A glutamine at the end of a helix stands out in this site on a transcriptional regulator of the HxlR family from Pseudomonadota: all three binding loops of the starting nanobody touch it. Nearby lie a nonpolar patch and two arginines.

Target sequence: MRDLTVEPRVYGNDCDGCEGPETTDILRFQRTIRAITGKWKIEIVCTLIQGPTRFGALRRTLPGVTKHMLTEQLRDLEANGIVIRKAYPELPQRVEYELSQAGIDLLPTFRAMLEWSRKYDGLLVAR

Starting nanobody: QVQLVESVGGLVQPGDSLRLSCAASGPLLRNYVIAWFRQVPGKEREFVSHINWQKGAKYADSVEGRFTISRDSAKRTVYLQMNTLAPEDTAAYYCAAVPVLRLDYDNPDYYDSWGQGTLVTVSS

Predicted starting complex, target first:
């Protein structure tokens, strides 16, 4: 039976991948990709580019989305600061979603990804 | 794969009105901006107007105040109401579609899908 020595945790700027004030750009990029990928997220953004949109109208633009699924995707986008939820004092309460400034600032990046995808369409695996 | 079909245009007199329609079909149509362009033979296509699925609209300076772009409640048909027509409005009018992610909706080079065009003639 072998006794395994656990390396002590290292904190600071000298440790690749360590938790600190500045994470690596690779980790930052990975988190960004996760925040915008997944089912319905791009479709939600495409709808919100066009203007503030109520939940019911979002559902109607997304064939096959369930209420539960749309709620989860909007919460994820809101938690990542891409979408803003606004509630208005009406009866029944009116709730609208819109792109935040951070969401708007992502749009040129999405366009560049689309342009790349069009140029290299023959290389991409469907999915 | 958005497909677009314009209505028949026409011959009208100065000061008349004419309404064009564009029937759009295809998957994910809600993710497209629909626009009208026009072209005089020998000249480049000129932006006229565009509208998104939520009815946000923009106009070229040359037509603002005279033309109105709209879409029906089902949002599969886009209309261009052309009022106070003048001989300089004589052109082939094209309906076109571009994904909303393109962001530059007044540039004809970015449009993916085009109708066949319809001629509008304003007599001089």
């Amino acid at each position: 039976m072998r006794d395994l020595t656990v390396e002590p945790r290292v904190y600071g700027n000298d440790c690749d991948g360590c938790e600190g004030p500045e994470t690596t750009d690779i980790l930052r990029f990975q988190r960004t990709i996760r925040a915008i990928t997944g089912k319905w997220k791009i479709e939600i953004v495409c709808t919100l580019i066009q203007g503030p949109t109520r939940f019911g109208a979002l559902r109607r633009t997304l064939p096959g989305v369930t209420k539960h699924m749309l709620t989860e995707q909007l919460r994820d986008l809101e938690a990542n600061g891409i979408v803003i939820r606004k509630a208005y004092p009406e009866l029944p309460q009116r709730v609208e979603y819109e792109l935040s400034q951070a969401g708007i600032d992502l749009l040129p990046t999405f366009r560049a990804m689309l342009e790349w995808s069009r140029k290299y369409d023959g290389l991409l695996v469907a999915r | 794969q958005v497909q677009l079909v314009e209505s028949v245009g026409g011959l009208v007199q100065p000061g008349d009105s004419l309404r064009l329609s564009c029937a759009a079909s295809g998957p994910l149509l809600r993710n497209y901006v629909i626009a009208w362009f026009r072209q005089v033979p020998g000249k480049e296509r000129e932006f006229v107007s565009h509208i998104n699925w939520q009815k946000g609209a923009k106009y070229a300076d040359s037509v603002e105040g005279r033309f109105t772009i709209s879409r029906d409640s089902a949002k599969r048909t886009v209309y261009l109401q052309m009022n106070t027509l003048a001989p300089e409005d004589t052109a082939a009018y094209y309906c076109a579609a571009v994904p909303v992610l393109r962001l530059d909706y007044d540039n004809p080079d970015y449009y993916d899908s085009w109708g066949q065009g319809t001629l509008v003639t304003v007599s001089s």

Residues are numbered sequentially along each chain, not by an antibody scheme. The glutamine is target Q50. The binder's CDR3 loop also covers target C46, I49, L107 and F110, and forms salt bridges with R111 and R118. All structures and outcomes here come from computer prediction rather than laboratory measurement.

## Design 1: G56→F

Binder G56, in CDR2, has no consistent contact with the target. With phenylalanine in its place, the design ranks worse than the start. No reliable binding arrangement emerges, so contacts cannot explain the result, though the loop may need glycine's small size or backbone freedom.

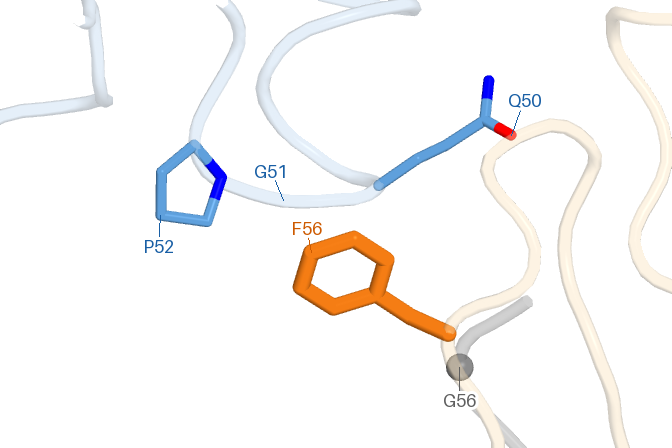
G56→F near target Q50, G51 and P52, with the old side chain gray, the new one orange and target residues blue. Here and below, any dashes link polar atoms that lie close in one sampled model; the text follows the consensus of the predictions, so the two can differ.

## Design 2: N52→Q

Binder N52, also in CDR2, rests against target Q50 and hydrogen-bonds to its backbone. Glutamine keeps the amide and adds one methylene. The mutation is predicted to destabilize the complex, and the binder's placement becomes uncertain. The longer side chain may overshoot its partner.

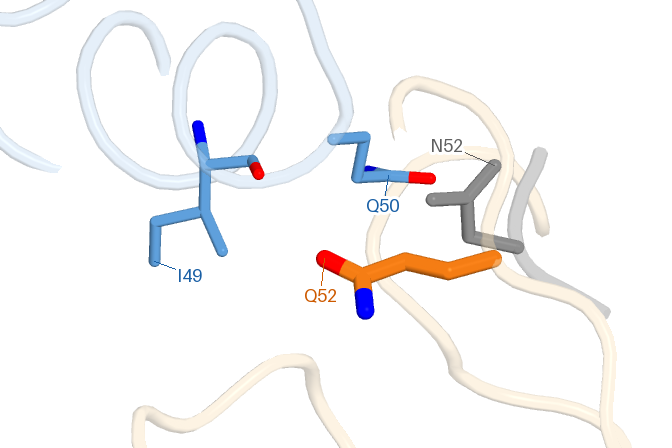
N52→Q, overlaid on the earlier pose, beside target I49 and Q50.

## Design 3: R102→E

In CDR3, binder R102 makes a backbone hydrogen bond to target R111 and lies against the similarly charged R118. Reversing its charge is predicted to be harmless but no improvement, so the start remains the running best. E102 forms salt bridges with both arginines, yet it approaches the negative target E115, and binder D104 loses its bridge to R111. These gains and losses plausibly cancel.

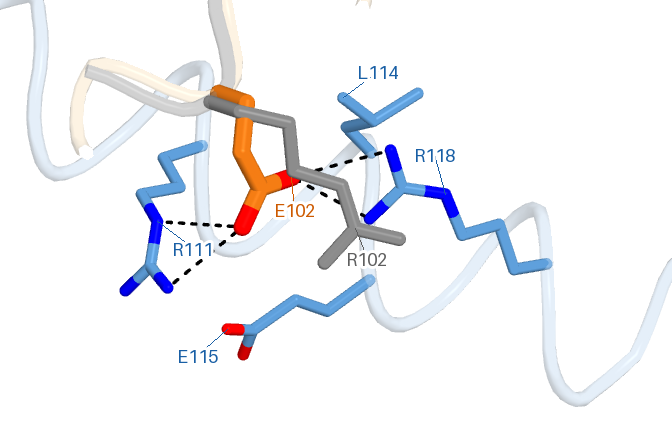
R102→E among target R111, L114, E115 and R118.

## Design 4: N31→L

Binder N31, in CDR1, only grazes target C46 and Q50. Leucine is similar in size but nonpolar. This design ranks far better and becomes the running best.

L31 settles against target E43 and C46. Elsewhere, binder P99 gains contact with target L114 and binder L103 with I49, while binder Q54 leaves target G51. Leucine probably suits the cysteine and the glutamate's hydrocarbon stem better than an amide, which is costly to bury without a hydrogen-bond partner.

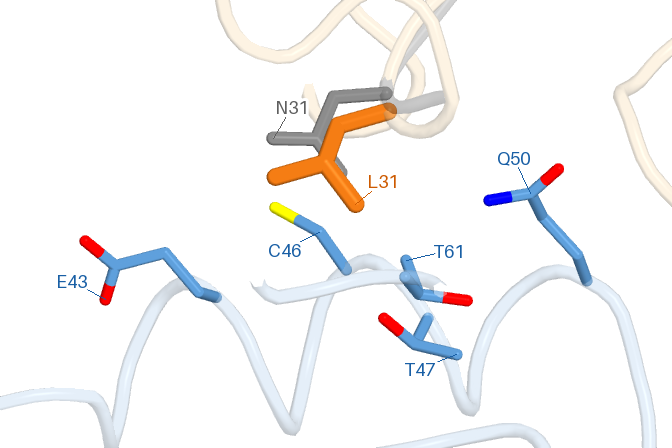
N31→L with target E43, C46, T47, Q50 and T61.

## Design 5: Q54→R

Binder Q54, in CDR2, touches target Q50 and hydrogen-bonds to T53 and the backbone of T47. The arginine version is expected to be a weaker binder than the running best. It keeps the Q50 and T53 contacts but trades the T47 bond for one to the backbone of target P52, and nearby packing shifts. Glutamine's shorter reach may fit this spot better.

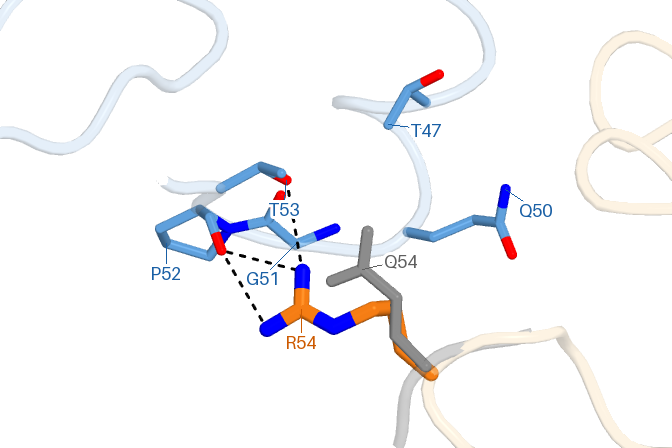
Q54→R with target T47, Q50, G51, P52 and T53.

## Design 6: Y110→V

In the running best, Y110 of CDR3 hydrogen-bonds to target R111. Replacing it with valine is predicted to be harmful. V110 makes no lasting target contact, and the contacts that binder P99 and L103 gained in design 4 disappear, although binder R102 now leans on target R118. Tyrosine's reach and hydroxyl may help hold the loop in place.

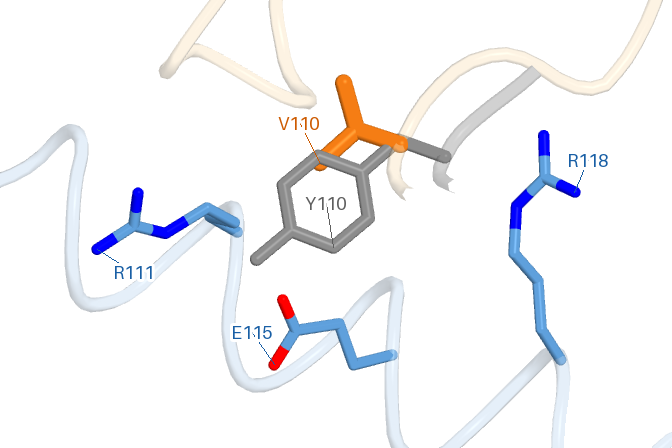
Y110→V near target R111, E115 and R118.

## Design 7: R30→I/Q54→E

Binder R30, in CDR1, lies against target T61 and bonds through its backbone to Q50, while binder Q54 contacts target T47, Q50 and T53. Mutating both gives a design that ranks far worse and cannot be placed with confidence. A branched residue might disturb CDR1, or glutamate, which cannot donate hydrogen bonds as glutamine does, might lose the T47 bond. The two effects cannot be separated.

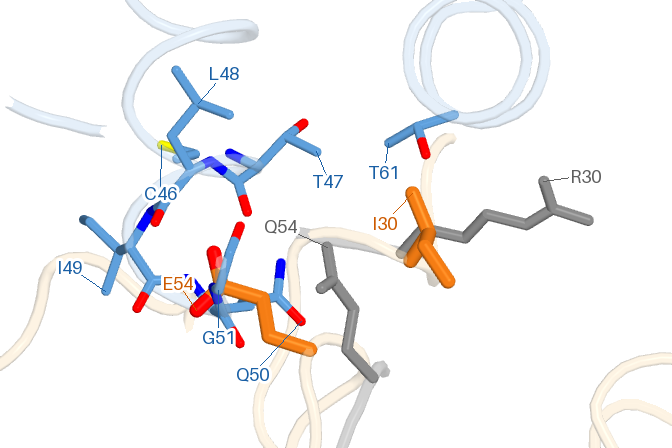
R30→I/Q54→E, overlaid on the earlier pose, with target C46 through G51 and T61.

## Design 8: N52→H

Binder N52 still sits against target Q50 in the running best. Histidine replaces its amide with a ring and is predicted to destabilize the complex greatly. No dependable pose is found. Together with the glutamine result, this suggests little room for anything larger than asparagine.

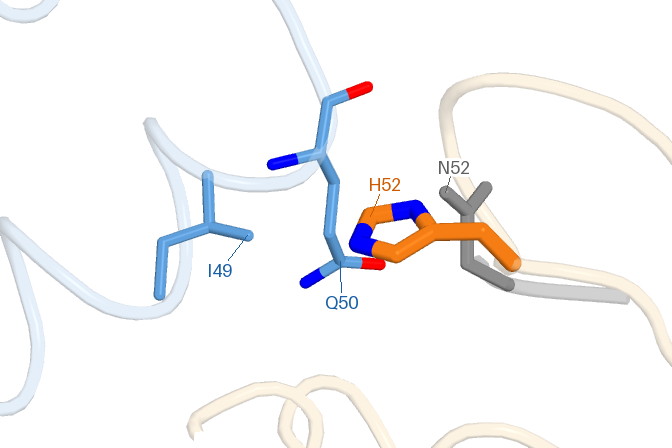
N52→H, overlaid on the earlier pose, beside target I49 and Q50.

## Design 9: Y105→G/Y110→F

Two CDR3 tyrosines change: Y105, which brushes target I49, and Y110, which hydrogen-bonds to target R111. The result is expected to be a much weaker binder. Neither new residue holds a target contact, binder P99 and L103 lose packing, and the backbone bond to R111 moves from binder R102 to L101. The missing hydroxyl would fit design 6, but glycine could also loosen the loop, so neither mutation can be blamed alone.

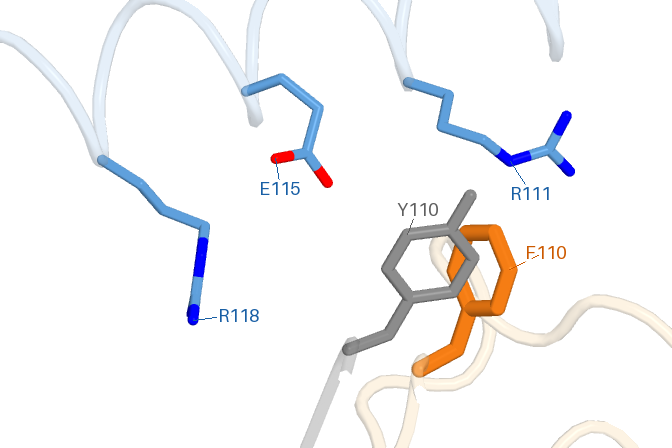
The Y110→F mutation near target R111, E115 and R118.

## Design 10: R102→G

Binder R102 now touches target L114 and forms a salt bridge with E115, while remaining near R118 and bonded to R111. Removing its side chain makes the design rank worse. Glycine retains only the backbone bond to R111. Its neighbors rearrange, gaining some contacts, but binder V100 leaves target C46 and binder L103 leaves I49 and L107. A side chain here probably both covers the target helix and steadies CDR3.

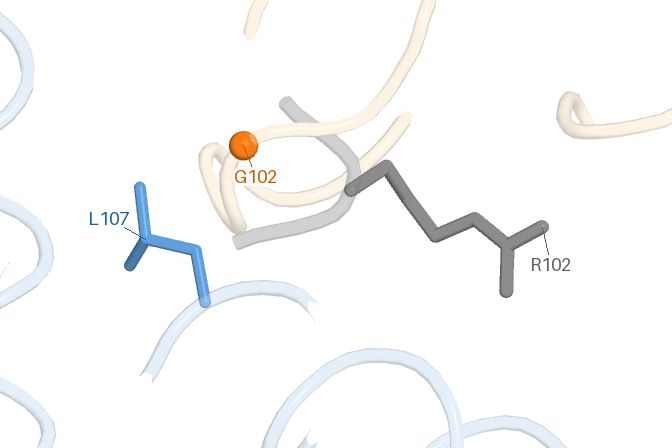
R102→G, with the old binder overlaid on the new pose, near target L107.

## Design 11: R30→H/D104→E

Binder R30 contacts target Q50 and T61, whereas D104, in CDR3, now scarcely reaches target R111. This pair of mutations is predicted to be helpful, and both join L31 in the running best. H30 keeps the old contacts and adds a hydrogen bond to the T61 backbone, while E104 has no steady partner. The new bond is a plausible cause, but neither mutation is tested alone.

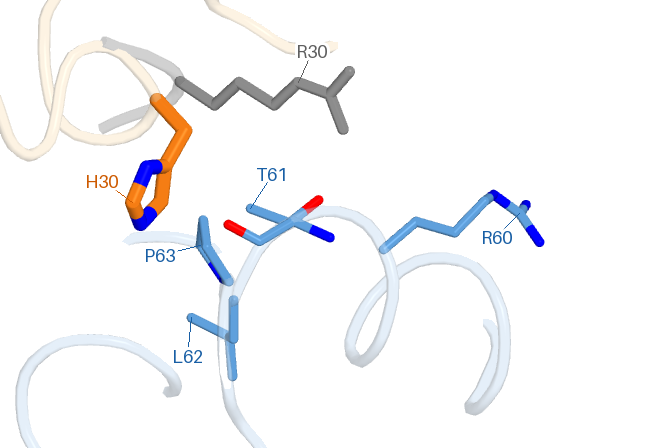
The R30→H mutation beside target R60, T61, L62 and P63.

## Design 12: V100→W

Binder V100, in CDR3, nestles against target I49 and Q50. With tryptophan here, the design ranks far worse, and its binding geometry is unresolved. The large indole probably cannot fit where valine does, even though nonpolar chemistry suits the surface.

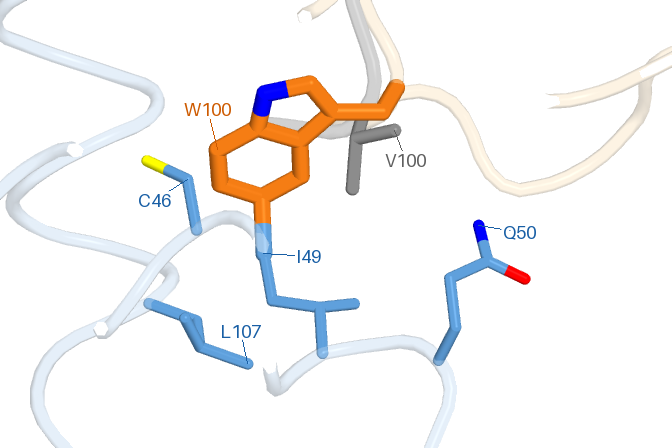
V100→W with target C46, I49, Q50 and L107.

## Design 13: L101→V

The next binder residue, L101, contacts target C46 and F110. Shortening it to valine is predicted to destabilize the complex. V101 keeps F110 and meets target L114 but loses C46. Leucine's extra length seems to let it span the two helical segments of the site.

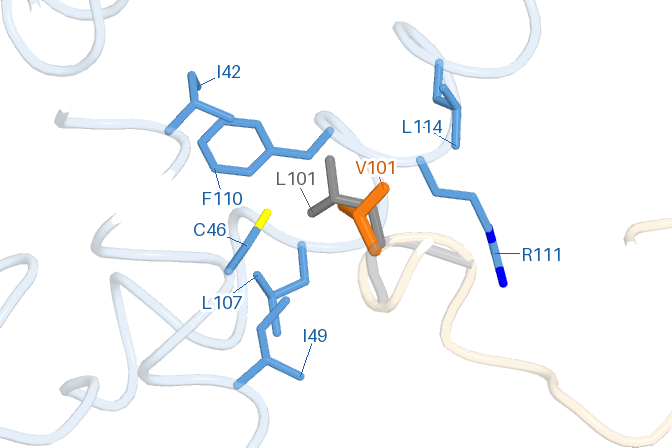
L101→V among target I42, C46, I49, L107, F110, R111 and L114.

## Design 14: R102→L

Binder R102 still touches target L114 and pairs with E115, close to the positive R118. Leucine removes the charge while keeping hydrocarbon bulk. It is predicted to stabilize the complex and is carried into the running best.

L102 lies against L114 and R118 and makes a backbone hydrogen bond to target R111. That arginine also gains a salt bridge from binder E104, plus packing and a hydrogen bond from binder Y110, although binder L103 loses target I49. With glutamate neutral and glycine harmful in earlier predictions, this position appears to favor nonpolar bulk, perhaps because either charge meets a like charge nearby.

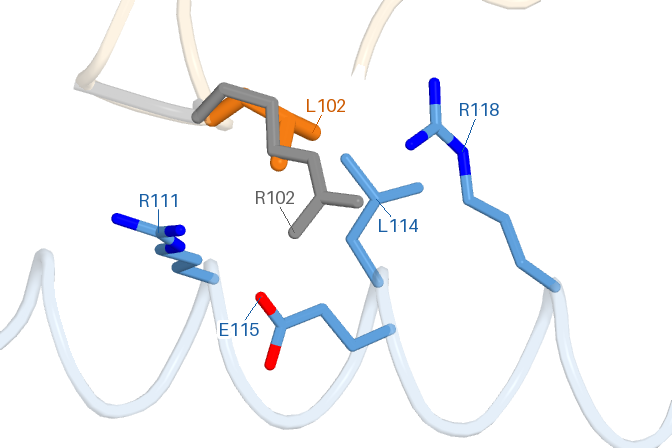
R102→L among target R111, L114, E115 and R118.

## Design 15: D112→E

Binder D112, in CDR3, forms a salt bridge with target R118. Lengthened to glutamate, it gives a design that ranks about the same, so aspartate stays. E112 preserves the bridge and adds some packing against R118. The flexible arginine can apparently accommodate either acid.

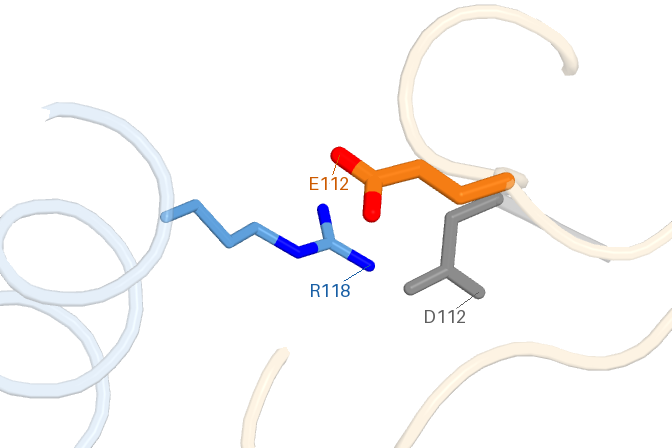
D112→E beside target R118.

## Design 16: W53→P

Binder W53, in CDR2, hydrogen-bonds to target Q50 through its backbone. Proline at this position is predicted to be harmful. P53 only skims Q50, though binder L103 regains target I49. Proline has no backbone NH to donate, which may explain the lost bond, but its rigidity or the missing indole could also matter.

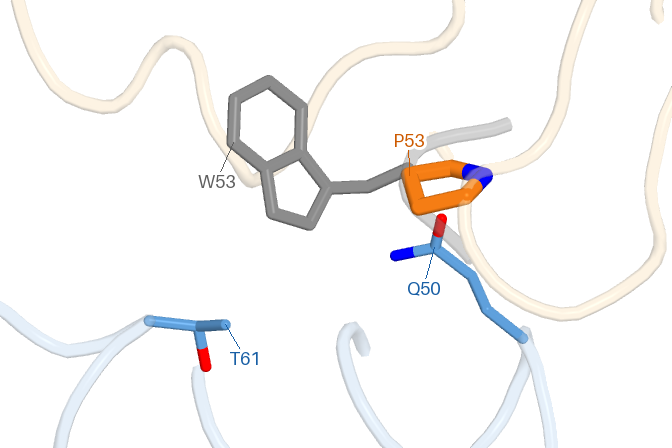
W53→P near target Q50 and T61.

## Design 17: W53→P/Q54→A

Proline again replaces binder W53, a partner of target Q50, while alanine replaces binder Q54, which bonds to target T47 and T53. The design ranks far worse than the running best. P53 hardly meets Q50, and binder N52 loses contact with it. A54 touches Q50 and forms a backbone-to-backbone bond there, but the T47 and T53 bonds are gone. Because proline alone costs less, the glutamine side chain appears valuable, at least alongside P53.

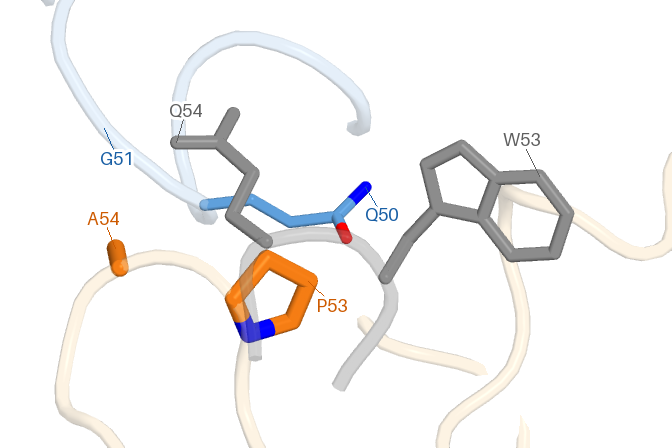
W53→P/Q54→A, with the old binder overlaid on the new pose, near target Q50 and G51.

## The final design

The overall best is design 14, which carries R30→H/N31→L/R102→L/D104→E. It ranks far better than the start, and its interface is predicted with confidence.

Final sequence: QVQLVESVGGLVQPGDSLRLSCAASGPLLHLYVIAWFRQVPGKEREFVSHINWQKGAKYADSVEGRFTISRDSAKRTVYLQMNTLAPEDTAAYYCAAVPVLLLEYDNPDYYDSWGQGTLVTVSS

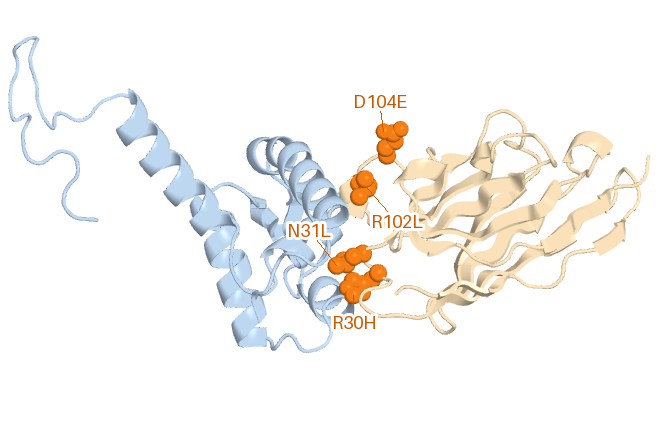
The whole final complex, with the target pale blue, the binder pale orange and side chains that differ from the start as orange spheres.

## What this target wants

Around target Q50, the predictions favor closely fitted polar contacts: backbone hydrogen bonds from binder positions 30 and 53, a compact asparagine at 52, and a glutamine at 54 reaching target T47 and T53. Binder H30 adds a bond to target T61, though its benefit is seen only together with E104.

Across the helices, they favor moderately sized aliphatic side chains. Binder L31 against target E43 and C46 gives the largest predicted gain. In CDR3, a small V100 fits beside target Q50, L101 spans target C46 and F110, and L102 covers target L114 and R118. The arginines also take polar partners, with binder Y110 and E104 meeting R111 and either acid at binder position 112 meeting R118.

In the binder, the predictions argue against added bulk at 52, 56 or 100, proline at 53, arginine at 54, valine at 101 or 110, and glycine at 102.